Our target is a rhodanese domain-containing protein from Mesangiospermae.

Here is its sequence: MAGIIKPEDVVTVDVNVAKDLLASGSRYLDVRTAEEYNNGHVDNAVSVPYMFMTQQGRVKNPDFLPQVSLVCKREERLVVGCNIGGRAMKACVDLLNDGYQQVTRMGGGYTAWAESRQETNK

And here is the starting minibinder: SMLTREEMLRKALEVAKKNGLLEEAKKTIEEQKEDSEGATDEDVERYYRRLVRAMENGEPMPI

Modelled complex:
């Protein structure tokens, strides 16, 4: 069944549901670049870039799936996020096609997460 | 109703031009192209709304 998962099959949740999933034991997989991650990230996130920024634009990380497999088991509950949502969508599709069982995209990405924290503090 | 992605882009570039930030906005939007093209319309609208707000308020552009 590999290669059948499409973007419309990916479950997307908002930041509030993502917070509940993380509090219940789901792990956050941050697929932004290492530079973006280092500038601010969800606490305890696992960092595996889906793409790199090069002089020619963004290029897919060819080692994405192998790198995720080193730090995540396929049965784990994962919440996947990037900055806007597109890299996370592609990552979720690739993960689900590679046998990951419980993959959820956080809609709005880290941008929405960071904004929700500021609203809470105010 | 929601603006199309093309309309949101045009609005963002117009705001950038008015604020003297056109080249910075173009760079940021291009760097985020792959992240926006695969995202939902709701995600993209949220991103452009934050971008416009940042430019109008003199805040750092969202990455």

All the structures and binding effects that follow are computed rather than measured, so they may be mistaken.

## Step 1: E34F

We begin in the binder's second helix with E34F, which comes out ahead in the prediction. The glutamate lies against the target's M51 and R58, and the phenylalanine keeps only the contact with R58. An aromatic ring can lie well along an arginine side chain, so perhaps the gain is in the quality of the packing. We carry F34 forward.

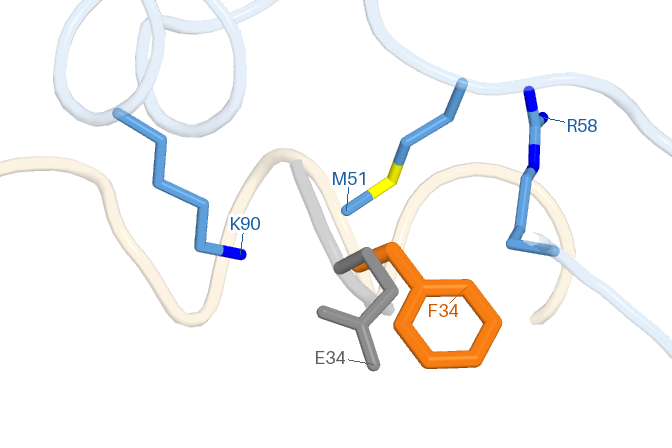
E34F is shown with the old side chain in gray, the new one in orange, and the target's M51, R58 and K90 in blue. Dashes in these pictures mark polar contacts in a single prediction; the text counts only contacts that most of the models share.

## Step 2: Q32L

In the same helix, Q32L leaves predicted binding about unchanged. Glutamine and leucine both rest on the target's I84. Nearby, the backbone of binder K33 gains a hydrogen bond to target R58, and binder F34 reaches target T33 and M53. These extra contacts bring no clear advantage, so Q32 stays.

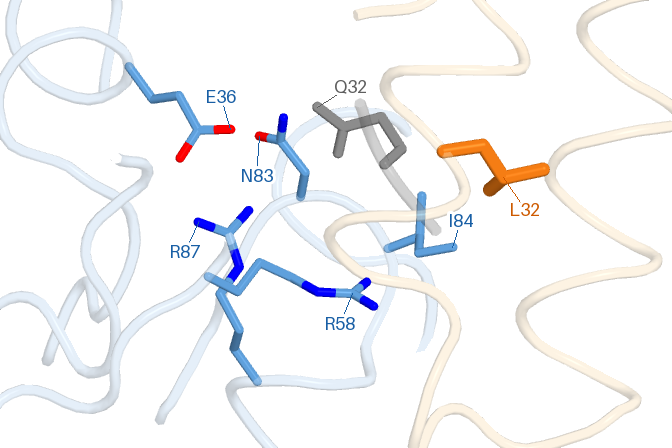
Here is Q32L among the target's E36, R58, N83, I84 and R87.

## Step 3: I63N

Now go to the binder's last residue, where I63N is expected to make little difference. The isoleucine hydrogen bonds to the target's N83 through its backbone, and asparagine offers the same backbone and makes the same bond. We keep I63.

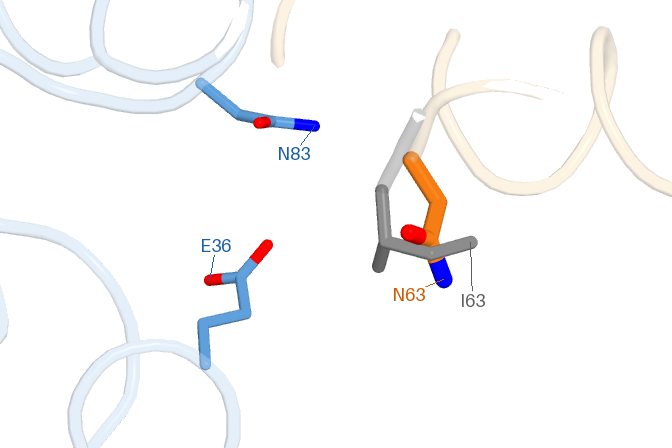
I63N appears beside the target's E36 and N83.

## Step 4: D35E

Back in the second helix, D35E is predicted to diminish binding. Consider how much the aspartate does. It nestles against the target's C82, I84 and R87, forms a salt bridge with R87, and hydrogen bonds to the backbone of N83, I84, G86 and R87. In effect, a target loop cradles its carboxylate.

Glutamate keeps the charge and the salt bridge, but its side chain trades the bonds to G86 and R87 for one to G85. The likely trouble is that one extra carbon shifts the carboxylate from its best seat. D35 stays.

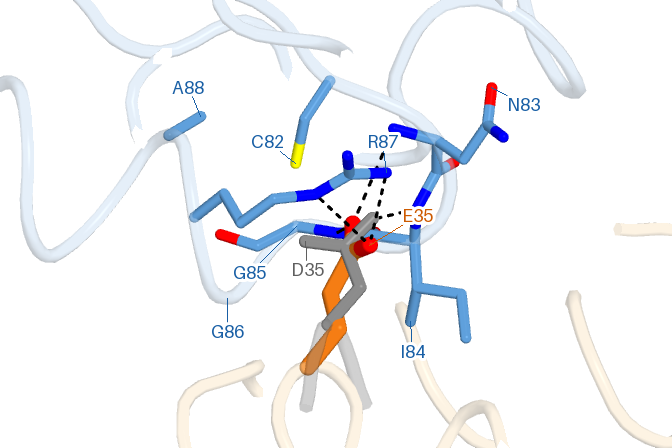
D35E is drawn with the target's residues C82 through A88.

## Step 5: D35Y

At the same position, D35Y comes out far behind in the prediction. The binder no longer settles into a reliable pose, so we have no new contacts to read. Tyrosine is bulky and neutral, and presumably cannot replace a small carboxylate among the backbone NH groups of the target's loop. We drop it.

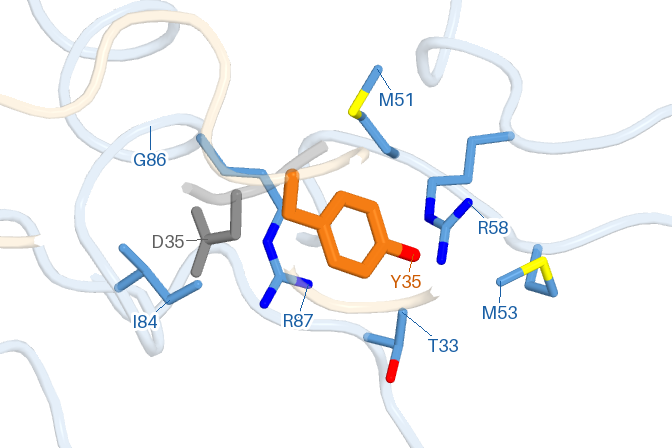
This view shows D35Y with target residues including M51, R58, I84 and R87.

## Step 6: R50D

Moving to the third helix, we have R50D, and predicted binding is essentially unchanged. The arginine leans on the target's T111 and E115 and hydrogen bonds to the T111 backbone. Aspartate gives all that up and puts a negative charge near E115. You might expect a penalty, and the contacts don't explain its absence. The mutation is not kept.

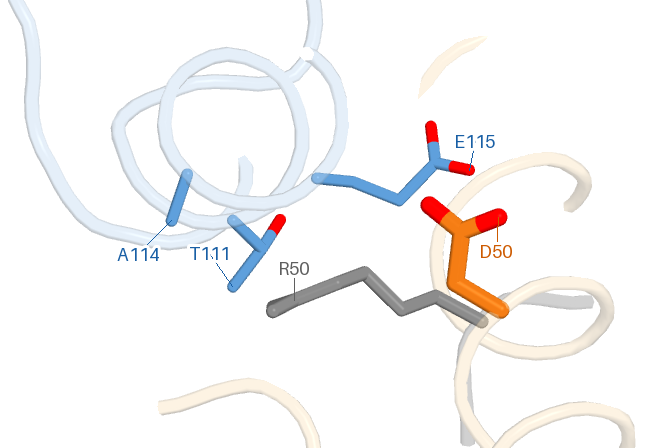
R50D is seen with the target's T111, A114 and E115.

## Step 7: D35W

D35W, in the second helix, is expected to hurt badly. As with tyrosine, the complex cannot be modelled with confidence. Tryptophan has no charge to pair with the target's R87 and no carboxylate to accept the loop's hydrogen bonds. Together, the three replacements suggest that this site selects for both charge and size, and we hold on to the aspartate.

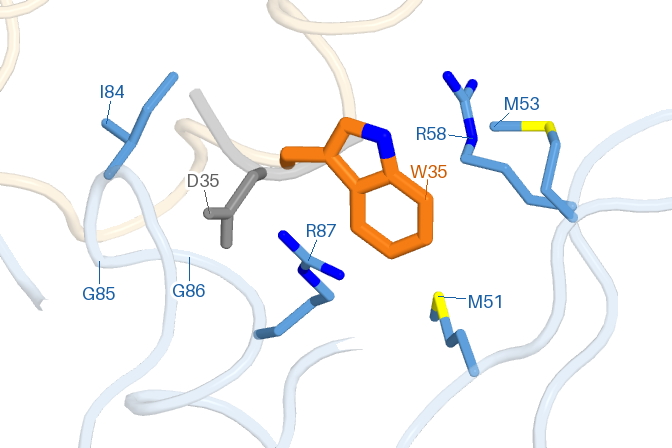
Here is D35W with target residues including M53, I84, G85, G86 and R87.

## Step 8: D43V

With D43V, in the third helix, predicted binding is sharply reduced. This aspartate touches the target's I84, forms a salt bridge with R105 and hydrogen bonds to the backbone of G108. The valine variant has no dependable placement on the target. Its side chain can make neither polar interaction, which probably accounts for the loss. D43 remains.

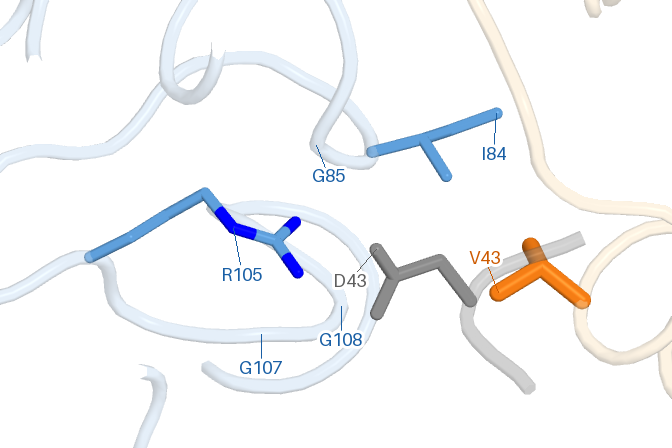
D43V is shown with the target's I84, G85, R105, G107 and G108.

## Step 9: I63M

At the binder's tail, I63M comes out level with the best design so far in the prediction. Methionine preserves the backbone hydrogen bond to the target's N83, and elsewhere binder R50 picks up a contact with target A112. The longer, more flexible side chain seems to add nothing, and we leave it aside.

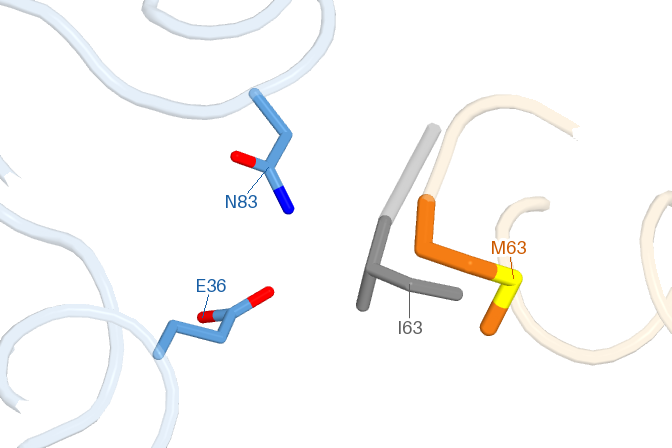
The target's E36 and N83 accompany I63M in this view.

## Step 10: R53N

R53N, in the third helix, is expected neither to help nor to hurt. The arginine forms a salt bridge with the target's E115, while the shorter, neutral asparagine makes no lasting contact. That bridge may be worth little, as often happens when water competes for both charges. We stay with R53.

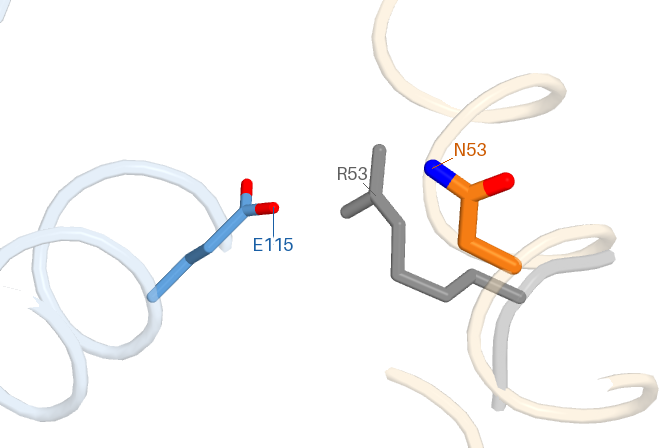
R53N is drawn with the target's E115.

## Step 11: D43L

Next is D43L, also in the third helix, and it is predicted to diminish binding greatly. No trustworthy pose emerges. Leucine branches at the same carbon as aspartate, but cannot pair with the target's R105 or bond to the G108 backbone. With two differently shaped hydrophobic residues faring alike, the missing carboxylate is the likely cause. We keep D43.

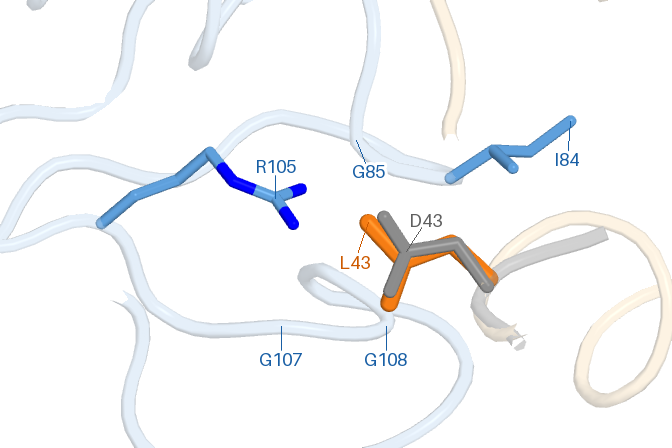
D43L is laid onto the earlier design's pose, with the target's I84, G85, R105, G107 and G108.

## Step 12: G38T

In the loop between the binder's second and third helices, G38T comes out behind in the prediction. Glycine only grazes the target's G86 and M89. Threonine presses against target G86 and K90 and hydrogen bonds to the G86 backbone. Meanwhile, binder F34 leaves target R58 for M51 and K90. Making room for a side chain may disturb the fit by more than the new bond repays, and G38 stays.

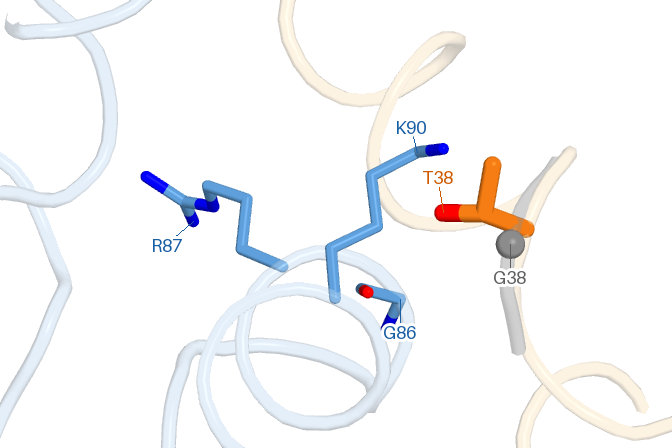
G38T appears with the target's G86, R87 and K90.

## Step 13: R50H

Returning to the third helix, R50H leaves predicted binding much as it is. Histidine still touches the target's T111, but loses the arginine's hydrogen bond there and its contact with E115. As with aspartate, the implication is that the arginine's interactions bring little net benefit. Histidine is not carried forward.

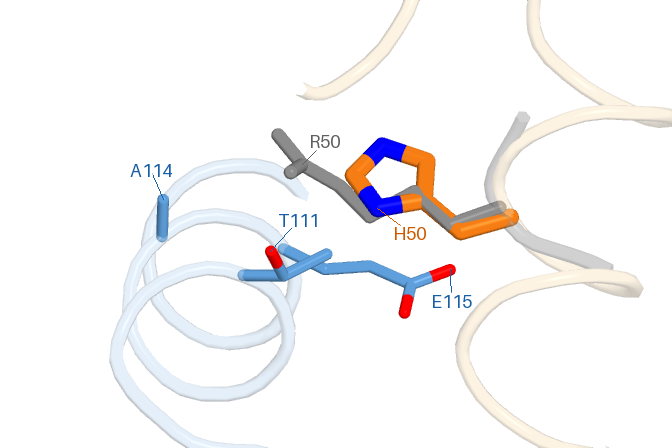
Here is R50H beside the target's T111, A114 and E115.

## Step 14: K11R

Over in the first helix, K11R has no appreciable effect on predicted binding. Neither lysine nor arginine holds a contact with the target, so this exchanges one positive side chain for another away from the interface. K11 is retained.

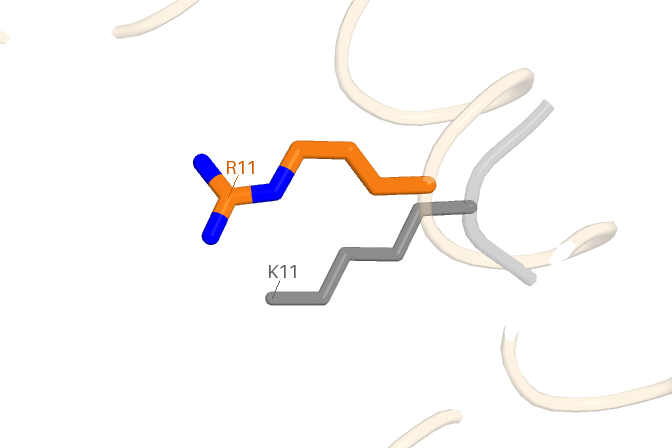
K11R is shown with no target residue near enough to draw.

## Step 15: I63V

I63V, at the end of the chain, ties with the best design so far in the prediction. The backbone hydrogen bond to the target's N83 survives once again. Isoleucine, asparagine, methionine and valine all fare alike, as we would expect when a contact doesn't involve the side chain. I63 stays.

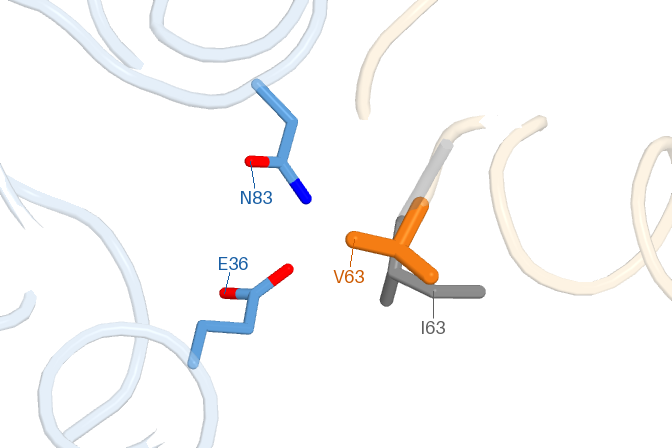
This close-up shows I63V with the target's E36 and N83.

## Step 16: G38L

In the loop after the second helix, G38L is expected to hurt. Where glycine hardly meets the target, leucine lies against its G86 and K90, and binder D35 loses its contact with target C82. A polar and a hydrophobic replacement have now both fallen behind, which suggests this turn needs glycine's small size or its backbone freedom. We keep the glycine.

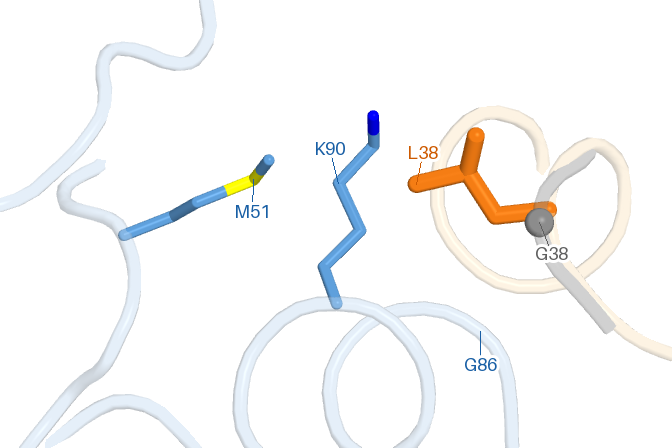
G38L is seen with the target's M51, G86 and K90.

## Step 17: R50V

In the third helix, R50V is predicted to boost binding. Valine gives up the hydrogen bond to the target's T111 backbone but stays in contact with both T111 and E115, which neither aspartate nor histidine manages. Binder Y47 now reaches T111 too, and binder Q32 moves from target I84 to touch N83 and hydrogen bond with E36.

A compact hydrophobic side chain may let this helix sit more snugly against the target's helix. V50 joins F34 in the best design so far.

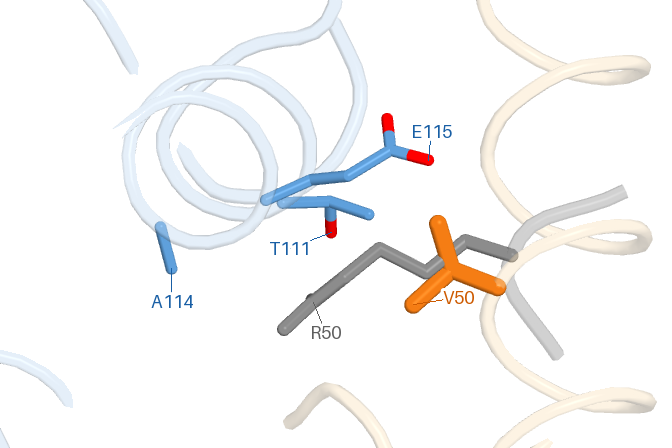
R50V is drawn with the target's T111, A114 and E115.

## Step 18: V50Y

At the same position, V50Y reduces predicted binding. Tyrosine keeps valine's contacts with the target's T111 and E115 and even adds a hydrogen bond to Q118. However, the binder's R46 and R49 both lose their salt bridges to E115. That may be a sign that the large ring pushes the helix out of position. We stay with valine.

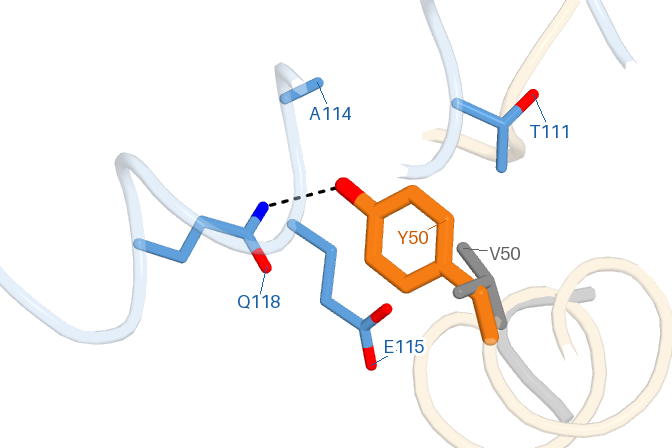
V50Y appears among the target's T111, A114, E115 and Q118.

## Step 19: R46G

One turn earlier in that helix, R46G comes out ahead in the prediction. The arginine touches the target's A112 and forms a salt bridge with E115, whereas glycine has no persistent contact at all. The contacts alone don't explain the gain. Possibly the long side chain crowds this spot, or is redundant with other binder arginines near E115. We keep G46.

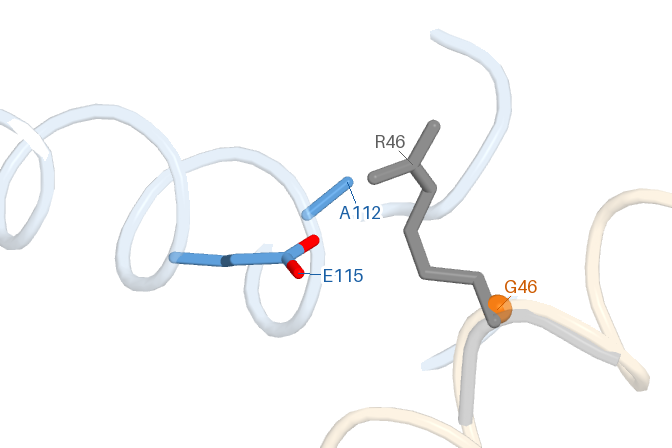
Here is R46G with the target's A112 and E115.

## What this target wants

The best design overall carries E34F, R46G and R50V. It comes out far ahead of the start in the prediction, and its interface is modelled with confidence.

Its sequence is: SMLTREEMLRKALEVAKKNGLLEEAKKTIEEQKFDSEGATDEDVEGYYRVLVRAMENGEPMPI

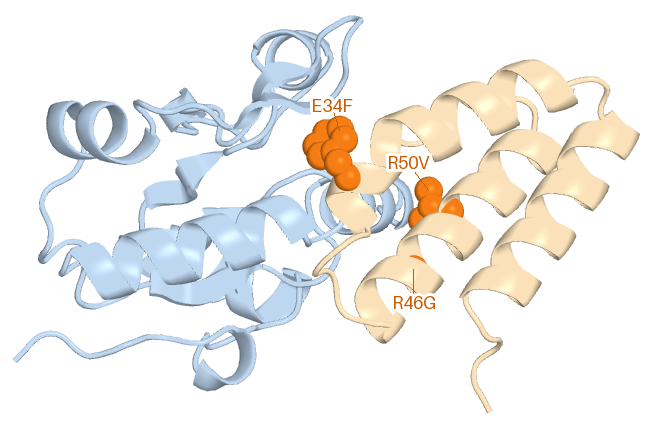
The whole final complex shows the target in pale blue, the binder in pale orange, and the side chains that differ from the start as orange spheres.

Above all, the predictions favor two aspartates on the binder. D35 fits the target loop from C82 to R87, accepting backbone hydrogen bonds and pairing with R87. D43 pairs with target R105 and bonds to the G108 backbone. Aromatic residues at 35 and hydrophobic ones at 43 bring the largest predicted losses, and even glutamate at 35 falls short.

Around those anchors, the predictions favor packing of the right size. Phenylalanine is preferred to glutamate at binder position 34, and in the final model it lies among the target's M51, M53, R58 and R87. At position 50, a compact valine suits the target's T111 and E115, while tyrosine appears too large. Binder Q32 and Y47 cover target I84, though leucine does as well at 32 and Y47 is untested.

The predictions also favor leaving room, with glycine ahead of threonine or leucine at binder position 38 and ahead of arginine at 46. They are indifferent to the mutations tried at 11, 53 and 63. So, for predicted binding to this target, keep both short carboxylates, supply a ring at 34 and a small hydrophobic residue at 50, and avoid adding bulk at 38 or 50 just to win another contact.